The target is an anti-sigma factor antagonist from Alphaproteobacteria. Its site is a largely hydrophobic patch of helical surface, edged by charged residues and a loop, and a 93-residue minibinder lies across it using its second and third helices. All structures and binding effects here are computed predictions, not experimental measurements.

Target sequence: MEYSLIDENDVKRVAFYGNIKASSRQKILEISKAMATSDKKEWVLDVHEFDYIDSSGLGMLIELHEEASSKGITLTITGAKPMVRRMFDLSKFDRLFKIVE

Starting binder: NNVVNDVPGLERLEAEGEAVIRAAEADPASEANHREVVRVAGKVEDLLAQLVRERKTADPELRRRTDAAILVFQEILAALFEAKKEYRRLQND

On the target, the loop from Asp51 to Asp54 leads into a helix carrying Ser55, Leu58, Gly59 and Ile62, while another helical stretch presents Met83, Arg86, Met87 and Leu90. Each mutant is made from, and compared with, the parent sequence, meaning the best binder so far.

## Mutant 1: positions 45, 49 and 75

Given Glu45 to Lys, Ala49 to Trp and Glu75 to Tyr, predicted binding drops steeply. In the parent, Glu45 hydrogen-bonds to the target's Ser55, Ala49 rests against its Tyr52, and Glu75 pairs with its Arg86 while touching Leu90. The mutant cannot be placed reliably on the target. Lost polar contacts and added bulk are both plausible causes, and they cannot be separated here.

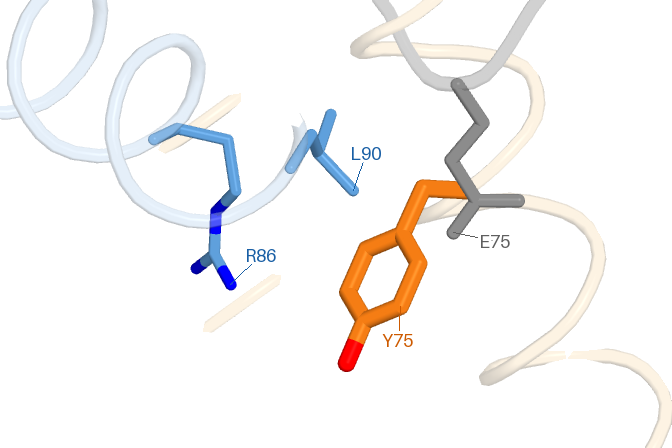
Glu75 to Tyr beside target Arg86 and Leu90, with the old side chain gray, the new one orange and target residues blue. The close-ups each come from a single predicted structure, whose polar contacts are dashed; only those that persist from model to model count as bonds in the text.

## Mutant 2: position 74

Applied to this binder, Gln74 to Ser is predicted to be very detrimental. From helix 3, the glutamine hydrogen-bonds to the target's Met83 backbone and to Arg86, and lies against Met87. Serine is probably too short to reach these partners, and no convincing complex emerges.

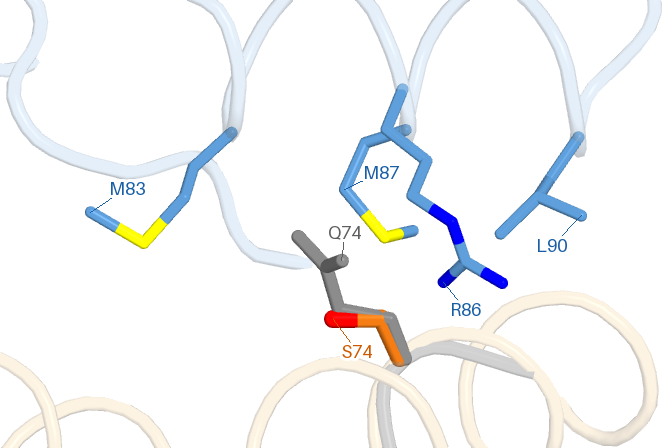
Gln74 to Ser, overlaid on the parent's pose, with target Met83, Arg86, Met87 and Leu90.

## Mutant 3: positions 81, 82 and 84

For Phe81 to Tyr, Glu82 to Arg and Lys84 to Ser, the prediction is that binding is sharply down. Of these helix 3 residues, only Phe81 is well engaged, covering the target's Ser55, Leu58, Gly59 and Ile62. Glu82 has no stable partner, and Lys84 only grazes target Ser55. The mutant's placement is uncertain. I suspect the cost of burying a hydroxyl, though the other substitutions may contribute.

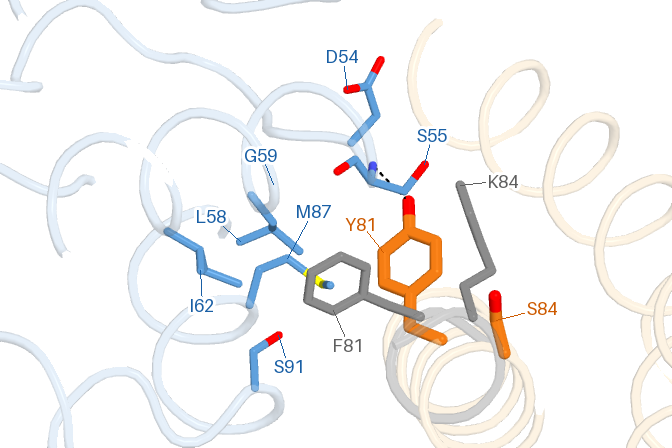
Phe81 to Tyr and Lys84 to Ser, with target residues including Ser55, Leu58, Gly59 and Ile62.

## Mutant 4: position 81

With Phe81 to Met introduced, modelled affinity falls a long way. No dependable binding mode remains, although methionine is hydrophobic too. The target's Gly59, lacking a side chain, probably leaves a shallow surface that a flat, rigid ring covers better than a flexible chain.

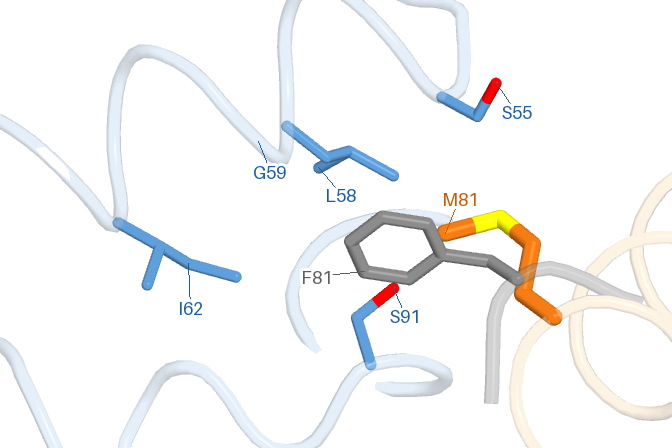
Phe81 to Met against target Ser55, Leu58, Gly59, Ile62 and Ser91.

## Mutant 5: position 45

Against the target, the Glu45 to Asp mutant is predicted to perform far better than the parent sequence. This helix 2 residue keeps its hydrogen bonds to the backbone and side chain of target Ser55 and now packs against that serine as well. The binder's Leu77 also gains contact with target Asp54.

A carboxylate suits the exposed backbone NH groups at the start of a helix, which is where Ser55 sits. Either acid lies near the negative charge of Asp54, so the gain seems to come from a snugger fit of the shorter side chain more than from escaping repulsion. Asp45 is carried forward.

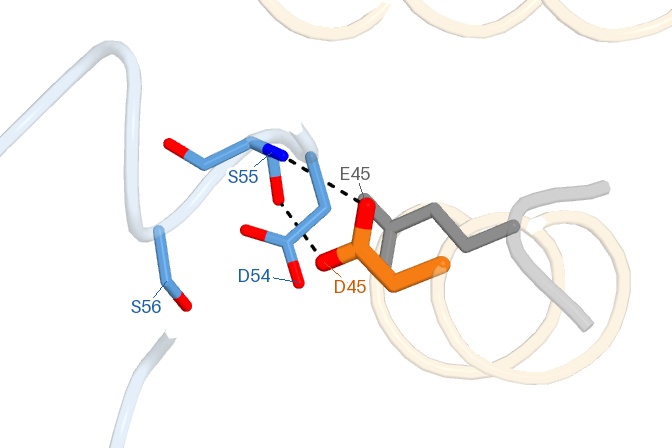
Glu45 to Asp beside target Asp54, Ser55 and Ser56.

## Mutant 6: positions 45, 74 and 81

Introducing Asp45 to Glu, Gln74 to Leu and Phe81 to Trp greatly decreases computed affinity. The first substitution undoes the previous gain, leucine cannot hydrogen-bond to the target's Met83 or Arg86, and tryptophan may be too large for the surface around its Gly59. With three changes and no trustworthy complex, tryptophan's own effect stays unknown.

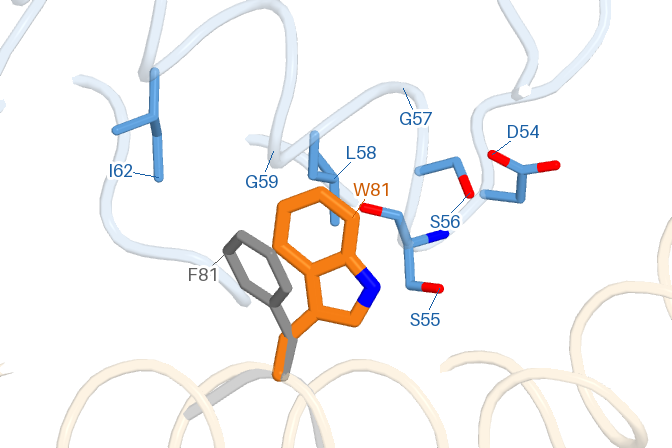
Phe81 to Trp, superimposed on the parent's pose, with target Asp54 through Gly59 and Ile62.

## Mutant 7: positions 45, 49 and 56

Binding is expected to drop heavily given Asp45 to Arg, Ala49 to Gly and Lys56 to Asn. Together they remove the carboxylate that holds target Ser55, the methyl against target Tyr52, and the binder loop's salt bridge to target Asp51. Glycine may also loosen helix 2. The mutant finds no clear position on the target, and any of these losses could contribute.

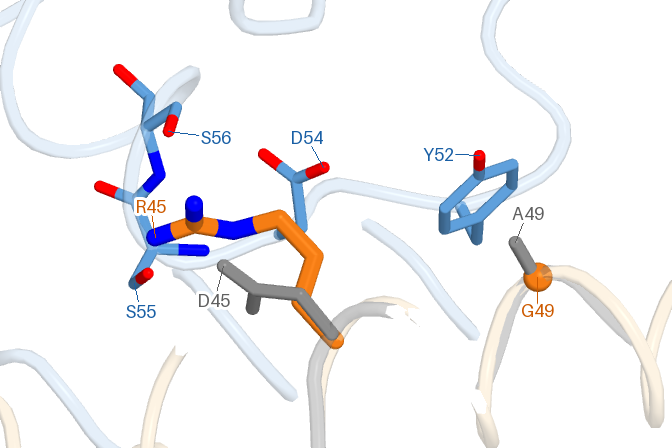
Asp45 to Arg and Ala49 to Gly, overlaid on the parent's pose, with target Tyr52, Asp54, Ser55 and Ser56.

## Mutant 8: positions 41, 49 and 79

Applied together, Ala41 to Ser, Ala49 to Glu and Ala79 to Glu are predicted to be about neutral. Glu49 keeps the packing against target Tyr52, adds a hydrogen bond to it and forms a salt bridge with target Lys21. Ser41, like the alanine, only brushes target Ser55, and position 79 stays unengaged. The new polar contacts may just repay the cost of shedding water. The parent is retained.

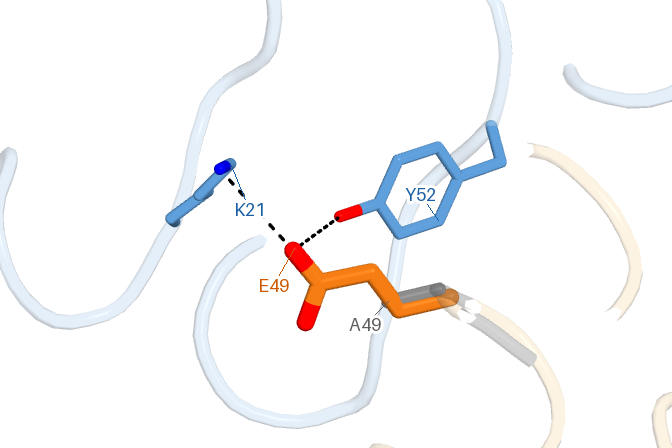
Ala49 to Glu with target Lys21 and Tyr52.

## Mutant 9: position 81

The call for Phe81 to Glu is that predicted binding is far down. A charge replaces the ring that covered the target's Leu58, Gly59 and Ile62, and the binder no longer settles into a credible pose. That nonpolar patch presumably offers a carboxylate nothing in return for lost hydration.

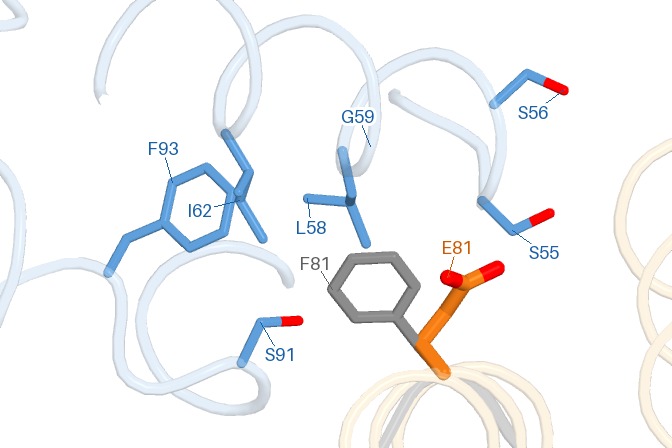
Phe81 to Glu, set on the parent's pose, with target residues including Leu58, Gly59, Ile62 and Phe93.

## Mutant 10: position 41

With Ala41 to Gln introduced, computed affinity holds roughly steady. The longer side chain on helix 2 turns a glancing touch on target Ser55 into real packing, but that contact seems too peripheral to matter. Ala41 stays.

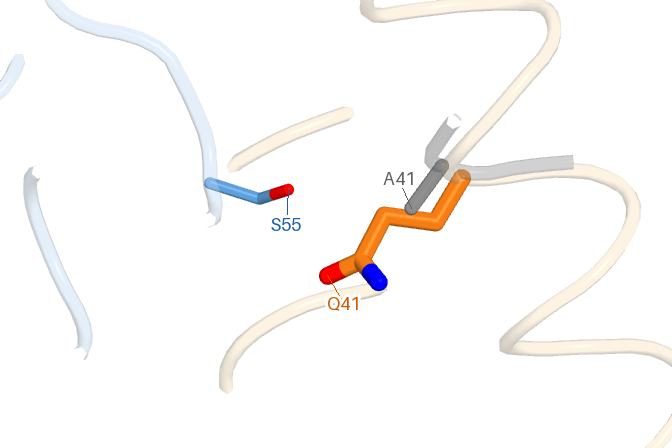
Ala41 to Gln next to target Ser55.

## Mutant 11: positions 52, 71 and 75

The mutant carrying Val52 to Trp, Leu71 to Gln and Glu75 to Gln is modelled as binding worse than the parent sequence. Trp52 keeps valine's contacts with target Tyr52 and Met83 and adds Asp51, while Gln71 holds target Arg86 as leucine did. Gln75, however, loses the salt bridge to Arg86 and most of its contact with target Leu90.

Elsewhere, the binder's Lys56 parts from target Asp51, and its Phe81 from target Ser55. Neutralizing position 75 or crowding at 52 could each explain the decline.

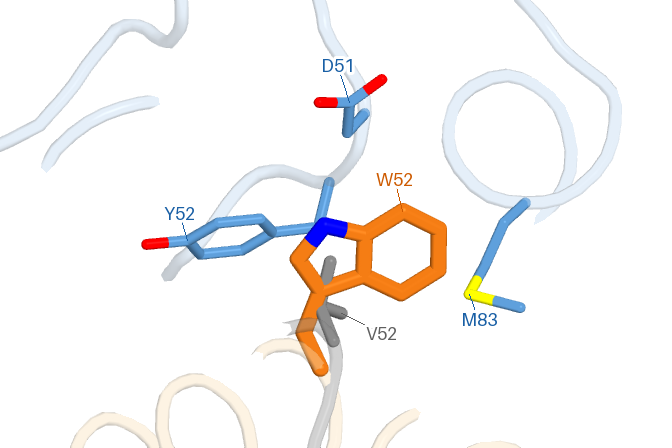
Val52 to Trp among target Asp51, Tyr52 and Met83.

## Mutant 12: position 77

Introducing Leu77 to Gln decreases predicted affinity. From helix 3, leucine lies against the target's Asp54, Ser55 and Met87, whereas glutamine keeps only Asp54 and Met87. A polar amide is probably also a poorer neighbour for the methionine.

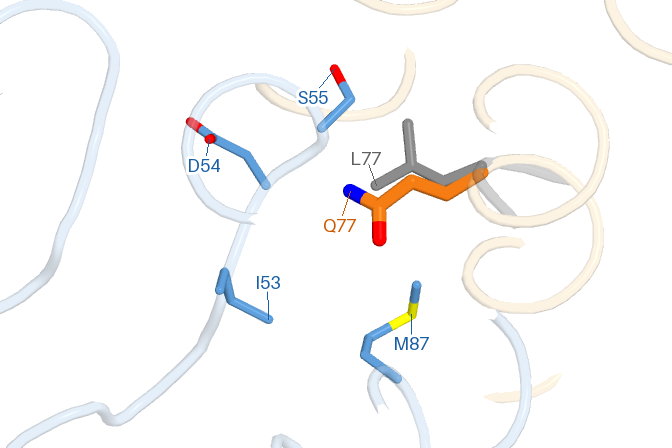
Leu77 to Gln with target Ile53, Asp54, Ser55 and Met87.

## Mutant 13: positions 55, 82 and 93

Given Arg55 to Asn, Glu82 to Leu and Asp93 to Gln, modelled binding rises. Where Glu82 had no lasting contact, Leu82 packs against the target's Ser91 and Lys92, and the neighbouring binder Phe81 now reaches Ser91 too. Binder position 55 still just skims target Met83, and the terminal residue 93 remains free. Wider packing from helix 3 is the likeliest explanation, though Leu82 is not tested alone. All three substitutions enter the parent sequence.

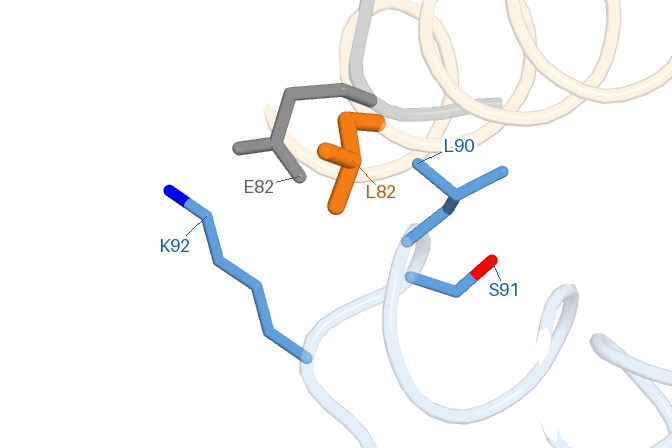
Glu82 to Leu beside target Leu90, Ser91 and Lys92.

## Mutant 14: position 71

Applied to the new parent, Leu71 to Phe is predicted to be essentially neutral. Both residues lean on target Arg86 and make a backbone hydrogen bond with it, which should depend little on the side chain. Leucine is kept.

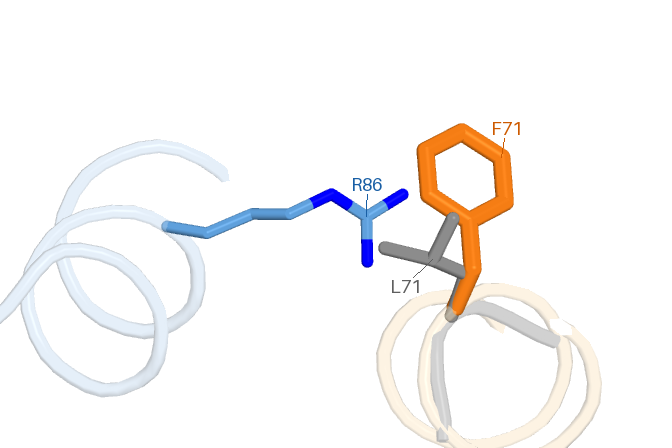
Leu71 to Phe against target Arg86.

## Mutant 15: position 55

For Asn55 to Thr, computed binding is about flat. This helix 2 position gives up its faint contact with target Met83, and the salt bridge between binder Lys56 and target Asp51 also disappears, suggesting that neither contributes much. The parent keeps Asn55.

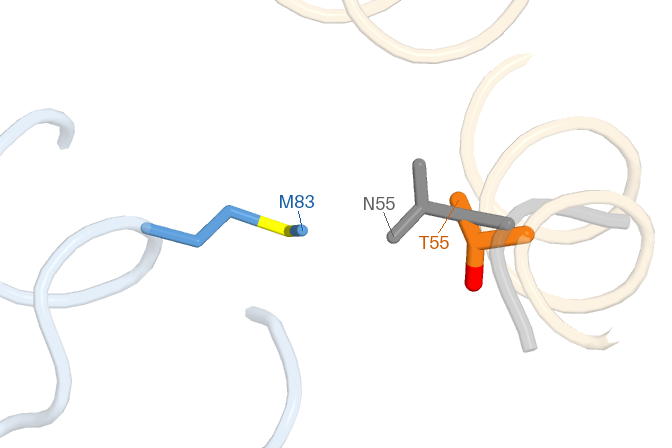
Asn55 to Thr with target Met83.

## Mutant 16: position 71

With Leu71 to Asp introduced, expected affinity stays about level. Aspartate preserves the packing and backbone hydrogen bond with target Arg86 and adds a salt bridge. That arginine already pairs with the binder's Glu75, so a second acid may have little to add. The substitution is not carried forward.

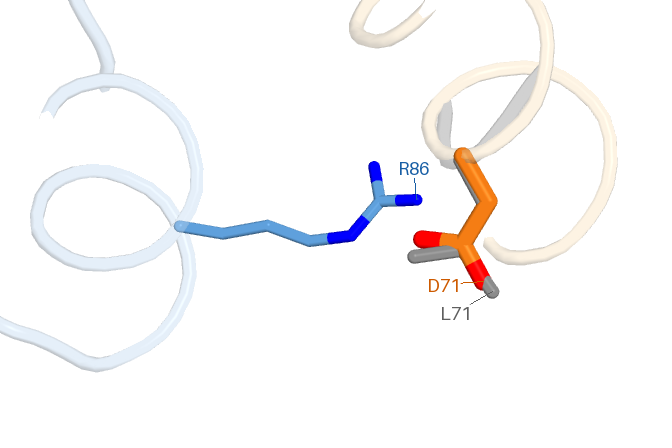
Leu71 to Asp beside target Arg86.

## What the target wants

The best design overall is mutant 13, which differs from the start by Glu45 to Asp, Arg55 to Asn, Glu82 to Leu and Asp93 to Gln. It is predicted to bind far better than the starting binder, and its interface is modelled with confidence.

Final binder: NNVVNDVPGLERLEAEGEAVIRAAEADPASEANHREVVRVAGKVDDLLAQLVRENKTADPELRRRTDAAILVFQEILAALFLAKKEYRRLQNQ

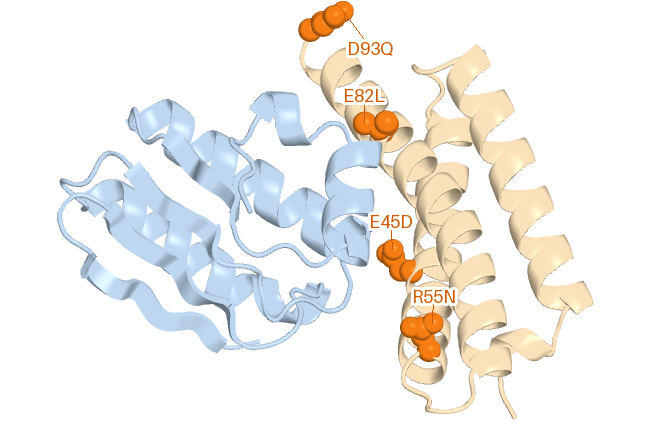
The whole final complex, with the target pale blue, the binder pale orange and side chains that differ from the start as orange spheres.

The predictions most clearly favor three binder residues: a short acid, Asp45, at the target's Ser55; Gln74, whose amide reaches the target's Met83 backbone and Arg86; and Phe81, a plain aromatic ring over target Leu58 and Gly59. Around these, they favor a hydrophobic Leu77 against target Met87. Evidence from combined substitutions also supports Leu82 against target Ser91 and Lys92, and an acid at 75 facing target Arg86.

Binder positions 41 and 71 tolerate varied side chains, and 49 accepts glutamate as well as alanine, but extra contacts there bring no clear predicted gain. The models argue against shortening Gln74 to serine, making Leu77 polar, or trading the Phe81 ring for a flexible or charged chain. More tentatively, since these changes never come alone, they disfavor a positive charge at 45 and tryptophan at 49, 52 or 81.